# Designing a minibinder against a WbqC-like protein

How can a small helical protein satisfy a site where oily side chains, charges and exposed backbone lie close together? Burying nonpolar surface is favorable, but polar groups that lose water need new partners. This is the problem posed by a WbqC-like protein from Gammaproteobacteria.

Target sequence: MKKPQKIAMHQAQYLPWPPFFRKMALADTFVLMDCVQFQKNGLQNRNQINSNNGPLWLTLPVNAKLDEQIKDKVIADKRWKKKHLQSIQSSYGKSTFFHEYFDEIQNIIESANDTLFDINLRFIQFFRKVLSIDNELMLLSDLSITSSKSQLVLDTCIALNASEYLSGEGAKSYLDLEAFEANQIAIQYVGNNTPAYKQMHPAMKHLSLLDWLFQEELDVIKDYIHDPKYN

Starting binder: MSRRGRKHMTKAEMIALLRSMDAEDVLEYVYENGLYDVFKRRYNALTDMHDAGADMSPQDEELYNLLESLKYVVDDRY

All structures and outcomes here come from computation, not from experiment. Each variant is built on the running best, initially the starting binder, and compared with it. Changes are always to the binder.

## The tail and the charged contacts

What follows from K71L, Y72R and Y78E? On helix 4, K71 has no steady partner, while Y72 lies against target W17, L43 and H206. In the tail, Y78 nestles among target M9, H10, Q11, M33 and V153. Predicted affinity falls. The variant cannot be placed reliably, but charges probably suit these partly nonpolar pockets poorly.

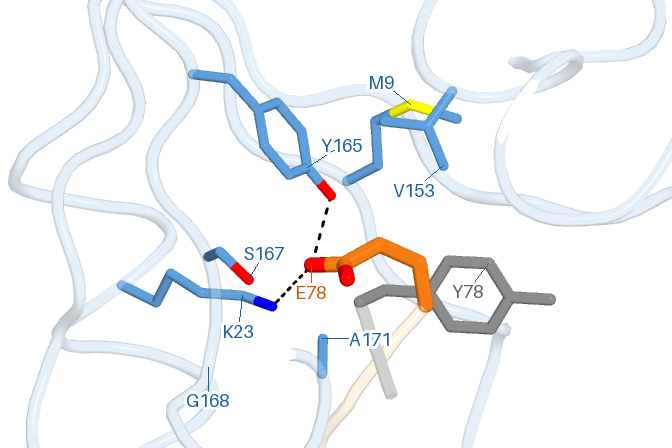
Y78E, with the old side chain gray, the new one orange, and target residues including M9, K23 and V153 blue. Throughout, dashed lines are the polar contacts of just the one model drawn; the text follows the consensus of the predictions, so the two can differ.

What if Y78E comes with D48L, replacing helix 3's salt bridge to target K40? Predicted affinity falls sharply. The binding geometry is again uncertain; burying a carboxylate near the target's methionines is a plausible cost.

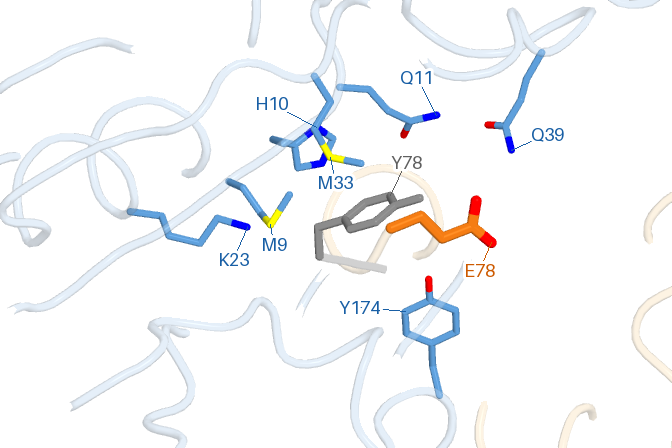
Y78E, overlaid on the earlier pose, near target M9, K23 and M33.

How do E24K and D48A fare? E24, on helix 2, sits beside the like-charged target E169, and D48 pairs with target K40. Predicted affinity falls. Although lysine could attract target E169, there is no trustworthy model of the complex to explain the result.

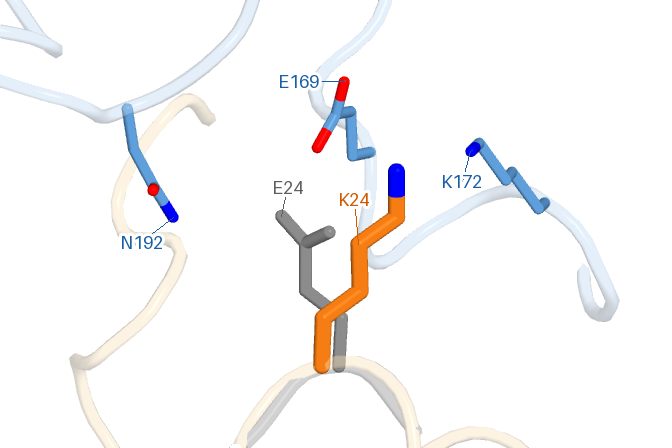
E24K, overlaid on the earlier pose, near target E169, K172 and N192.

## The helical face and its junction with the tail

What do N65Y, E68V and K71Q do to helix 4? Only E68 has steady contacts, hydrogen bonding to target Q48 and W57. Predicted affinity rises, and this variant becomes the running best.

V68 grazes target W57, Q71 grazes target N41 and G42, and Y65 finds no partner. Elsewhere, D51 gains a salt bridge to target R46, Y64 bonds to target W57, and Y43 switches from target R46 to the backbone of target N41. The benefit may therefore come through better placed neighbors.

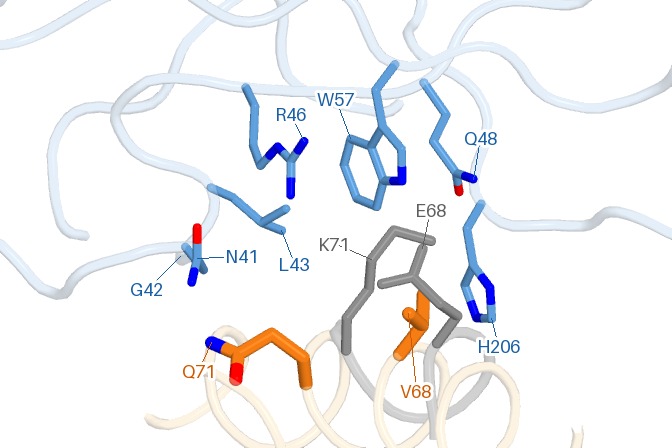
E68V and K71Q near target N41, G42, Q48 and W57.

What about N44D, L66Q and Y72F? N44 hydrogen bonds to target N41, L66 has no steady contact, and Y72 bonds to target N47, Q48 and the H206 backbone. Predicted affinity holds level, so the running best stays. D44 keeps its bond, and F72 still meets target L43 and H206, suggesting that the ring matters more than the hydroxyl.

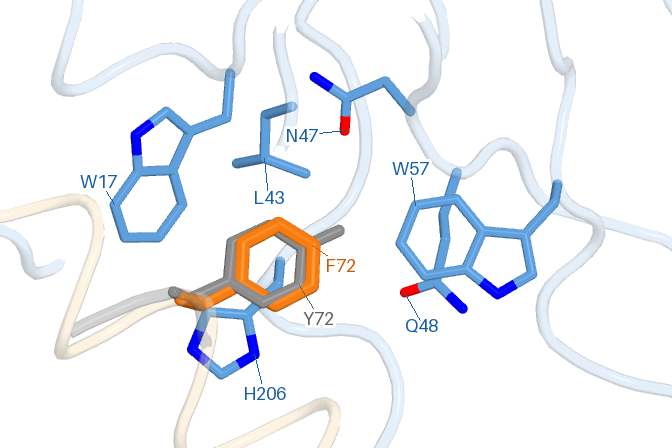
Y72F among target W17, L43, N47 and H206.

How do L27H and D51N compare, given that L27 rests on target G170 and D51 pairs with target R46? Predicted affinity falls. H27 adds a bond to the target G170 backbone, but N51 only brushes target R46. Losing the salt bridge may outweigh the contacts gained here and elsewhere.

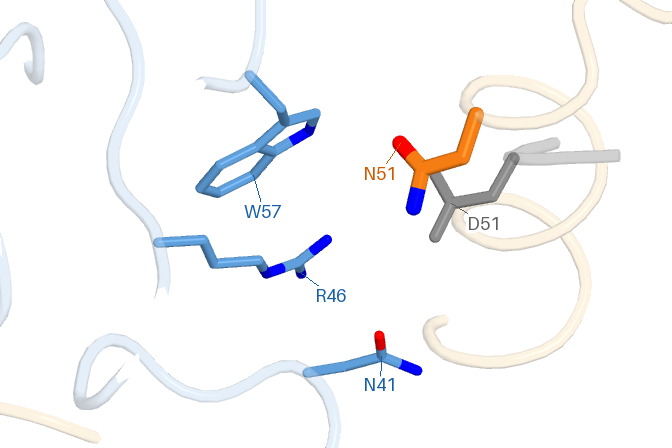
D51N beside target N41, R46 and W57.

What happens with D75H and Y78M? D75, ending helix 4, bonds to target H10 and Q13 and touches L43, while Y78 fills the tail pocket. Predicted affinity falls. H75 trades target Q13 for the L43 backbone, and M78 keeps target H10 and M33 but loses M9, Q11 and V153. Either change could be responsible.

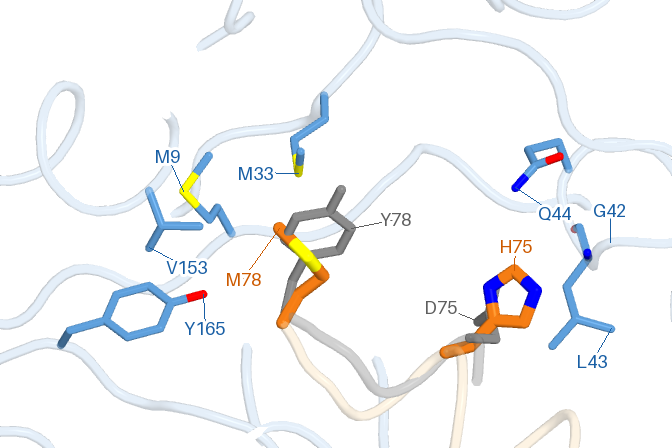
Y78M and D75H with target M9, M33, G42 and L43.

Do the fairly conservative Y43F, Y72H and D75E matter? The old residues hydrogen bond to target N41, N47 and Q13, respectively, among other contacts. Together they lower predicted affinity. H72 retains most contacts, but F43 and E75 lose their side-chain bonds, so small polar losses may be adding up.

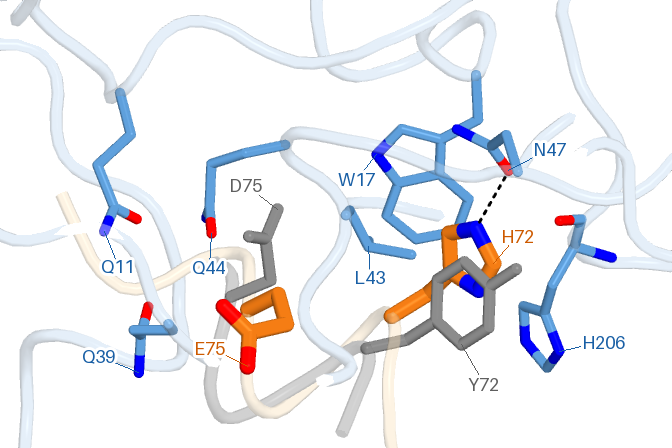
Y72H and D75E near target Q11, W17, L43 and H206.

What do N44D and Y72F do without L66Q, again altering the partners of target N41 and N47? Predicted affinity is essentially unchanged, and neither is carried forward. D44 bonds to target N41, and F72 fits against target W17, L43 and H206. Once more, the hydroxyl appears dispensable.

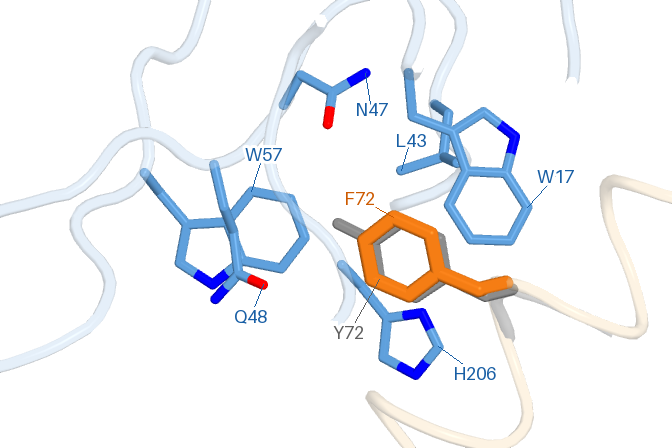
Y72F with target W17, L43, Q48 and H206.

## The pockets and their rim

What comes of Y72S and Y78H, which replace the tyrosines lying against target L43 and M33, respectively? There is a large fall in predicted affinity. S72 loses target L43 and the tyrosine's hydrogen bonds, while H78 no longer reaches target M9, H10 or V153. Poorer filling of either pocket could explain it.

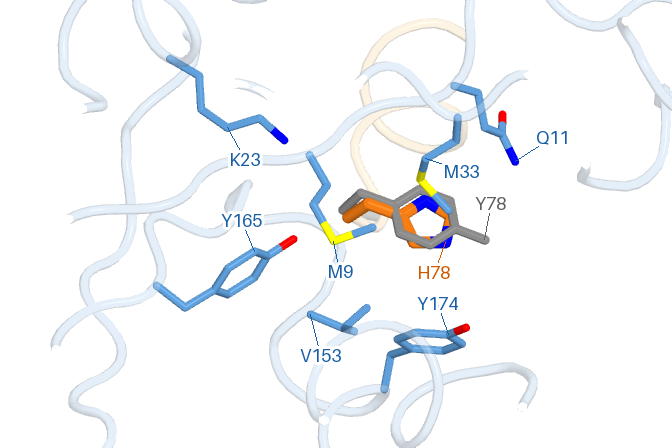
Y78H among target M9, Q11, M33 and V153.

And Y72A with R77Y? Y72 spans target W17, L43 and H206, while R77, in the tail, touches target Y174. Predicted affinity falls steeply. Y77 preserves that contact and adds target G170, but A72 loses target L43 and the hydrogen bonds, making the missing ring the likelier cause.

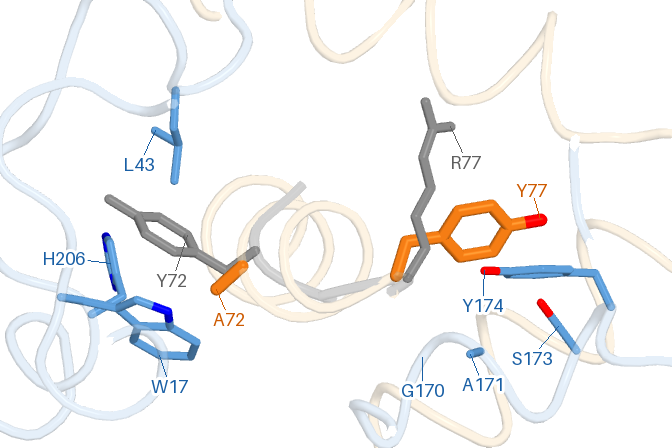
Y72A and R77Y with target W17, L43, G170 and Y174.

What results from E24V and D76W? E24 lies near acidic target E169, and D76, in the tail, contacts target G168 through G170 and N192. Predicted affinity rises, and both changes enter the running best. V24 rests against target E169, while W76 spreads across a surface including target W17, P19, F20 and K23. Relief of repulsion, added burial or both may contribute.

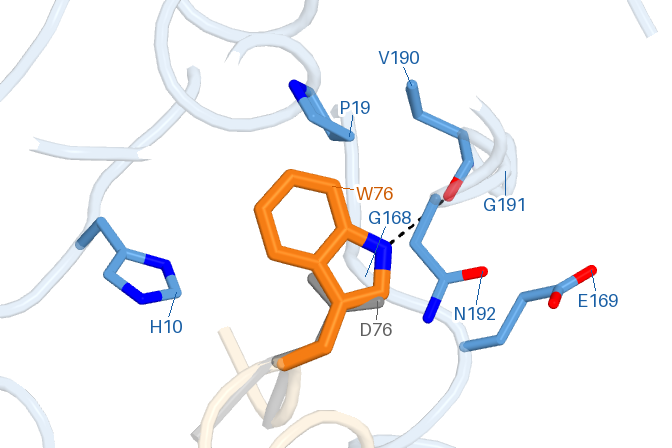
D76W near target H10, P19, G168 and N192.

How does the binder respond to E28K, D48G and Y72H? E28 grazes target K172, D48 pairs with target K40, and Y72 bonds to target N47, Q48 and H206. Predicted affinity falls. K28 skims target S173, the salt bridge disappears, and H72 packs without hydrogen bonds. A more polar ring may fit less well, and glycine may loosen helix 3.

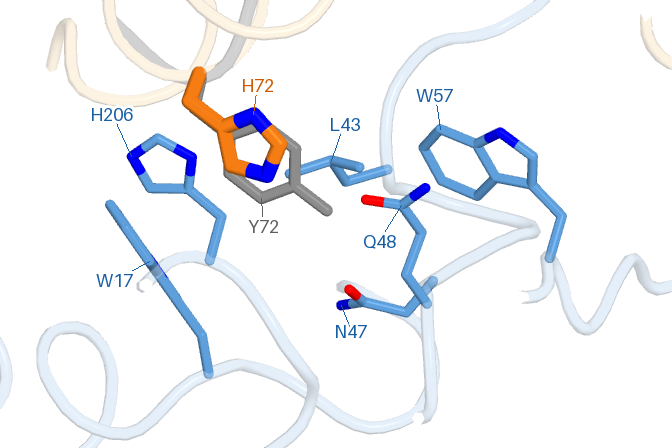
Y72H beside target W17, L43, N47 and H206.

What is the effect of S69L, W76K and Y78F? S69 brushes target H206, W76 covers the patch around target F20, and Y78 contacts target M33 and its neighbors. Predicted affinity falls a long way. L69 meets target H206 and F78 stays in its pocket, but K76 loses much of the tryptophan's packing. Its positive charge may also be unwelcome near target K23.

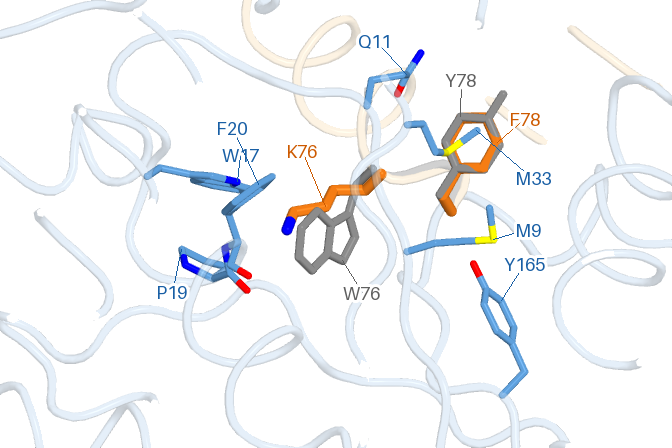
Y78F and W76K with target W17, P19, F20 and M33.

What if N44S and Y72S replace the side chains bonding to target N41 and N47, respectively? The fall in predicted affinity is large. S44 has no steady partner, and S72 keeps only target W17 and H206. This fits a need for bulk at binder position 72, though the lost N44 bond may contribute.

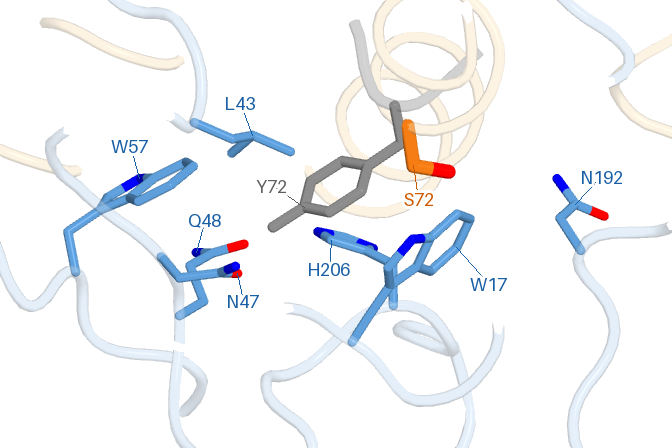
Y72S among target W17, L43, N47 and H206.

Where do L27E and E28P lead, when these helix 2 residues only lightly touch target G170 and K172, respectively? Predicted affinity falls sharply. Both new residues contact target S173, and Y72 loses its bond to target Q48, which hardly explains so large an effect. Proline may distort the helix.

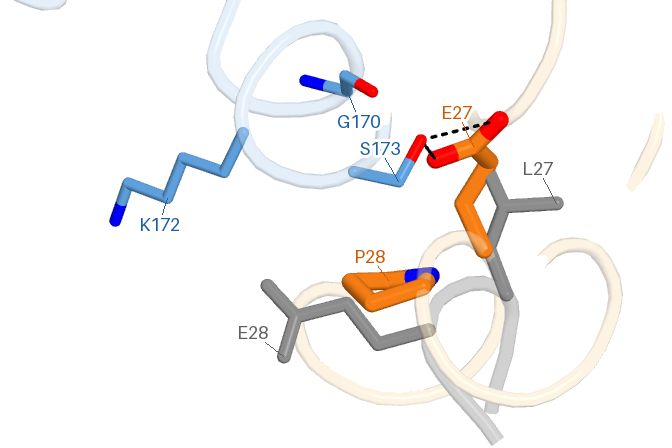
L27E and E28P near target G170, K172 and S173.

What about D48T and Y78V, replacing the partner of target K40 and the ring against target M9, M33 and V153? Predicted affinity stays about the same, and the running best is retained. T48 makes no steady contact, while V78 touches target H10 and M33 and bonds through its backbone to target K23 and G168. Apparently a smaller nonpolar residue can serve here, even without the salt bridge.

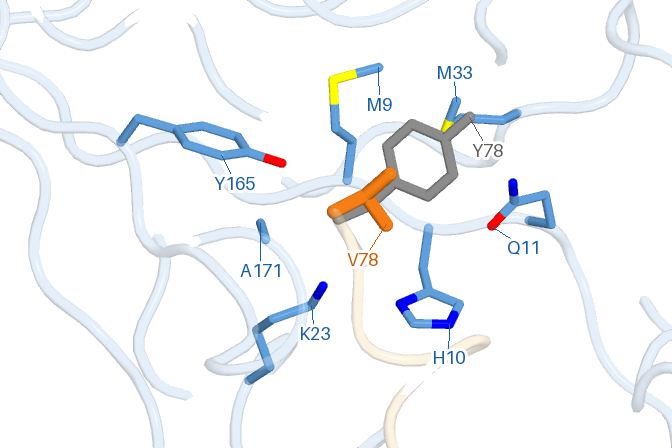
Y78V among target M9, H10, K23 and M33.

How do S69D and W76D fare? S69 lightly touches target H206, and W76 lies across target W17, P19, F20 and K23. Predicted affinity rises, giving a new running best. D69 forms a salt bridge with target K205 and a hydrogen bond to H206. The restored D76 pairs with target K23, and D75 gains bonds to target Q11. Complementary charges seem to more than cover the lost packing, though neither change is tested alone.

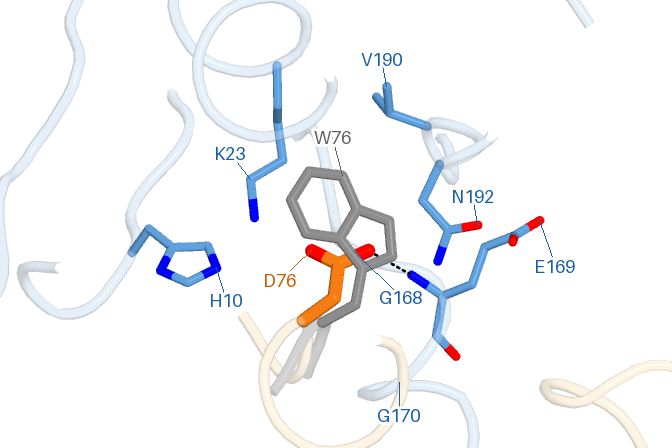
W76D near target K23, G168, E169 and G170.

## The whole interface

That variant is the overall best, with predicted affinity far above the start. It carries E24V, N65Y, E68V, S69D and K71Q.

Final binder: MSRRGRKHMTKAEMIALLRSMDAVDVLEYVYENGLYDVFKRRYNALTDMHDAGADMSPQDEELYYLLVDLQYVVDDRY

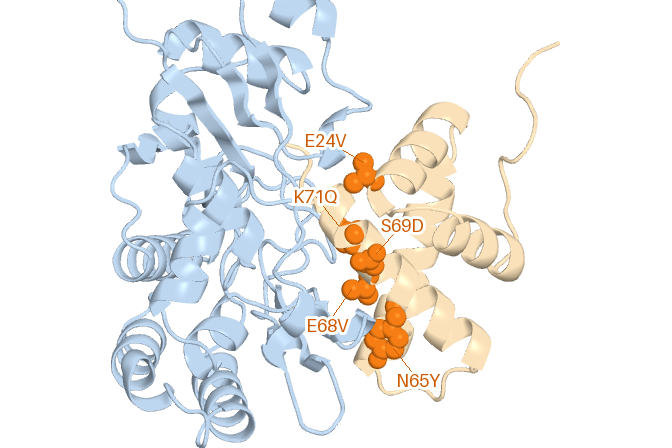
The final complex, with the target pale blue, the binder pale orange and side chains that differ from the start as orange spheres.

The predictions favor an interface carried by helix 4 and the tail, although grouped changes leave individual roles inferred. Binder position 72 prefers tyrosine or phenylalanine against target W17, L43 and H206. Position 78 accommodates tyrosine or valine near target M33, with the tail backbone hydrogen bonded to the target.

Around these pockets, the models favor aspartates at binder positions 51, 69 and 76, facing target R46, K205 and K23, and at 75, bonding to target Q11 and Q13. Valines at 24 and 68 suit target E169 and W57, while the charge on binder D48 appears optional.

They disfavor variants with small residues, histidine or arginine at 72, glutamate at 78, lysine at 76, or proline within helix 2.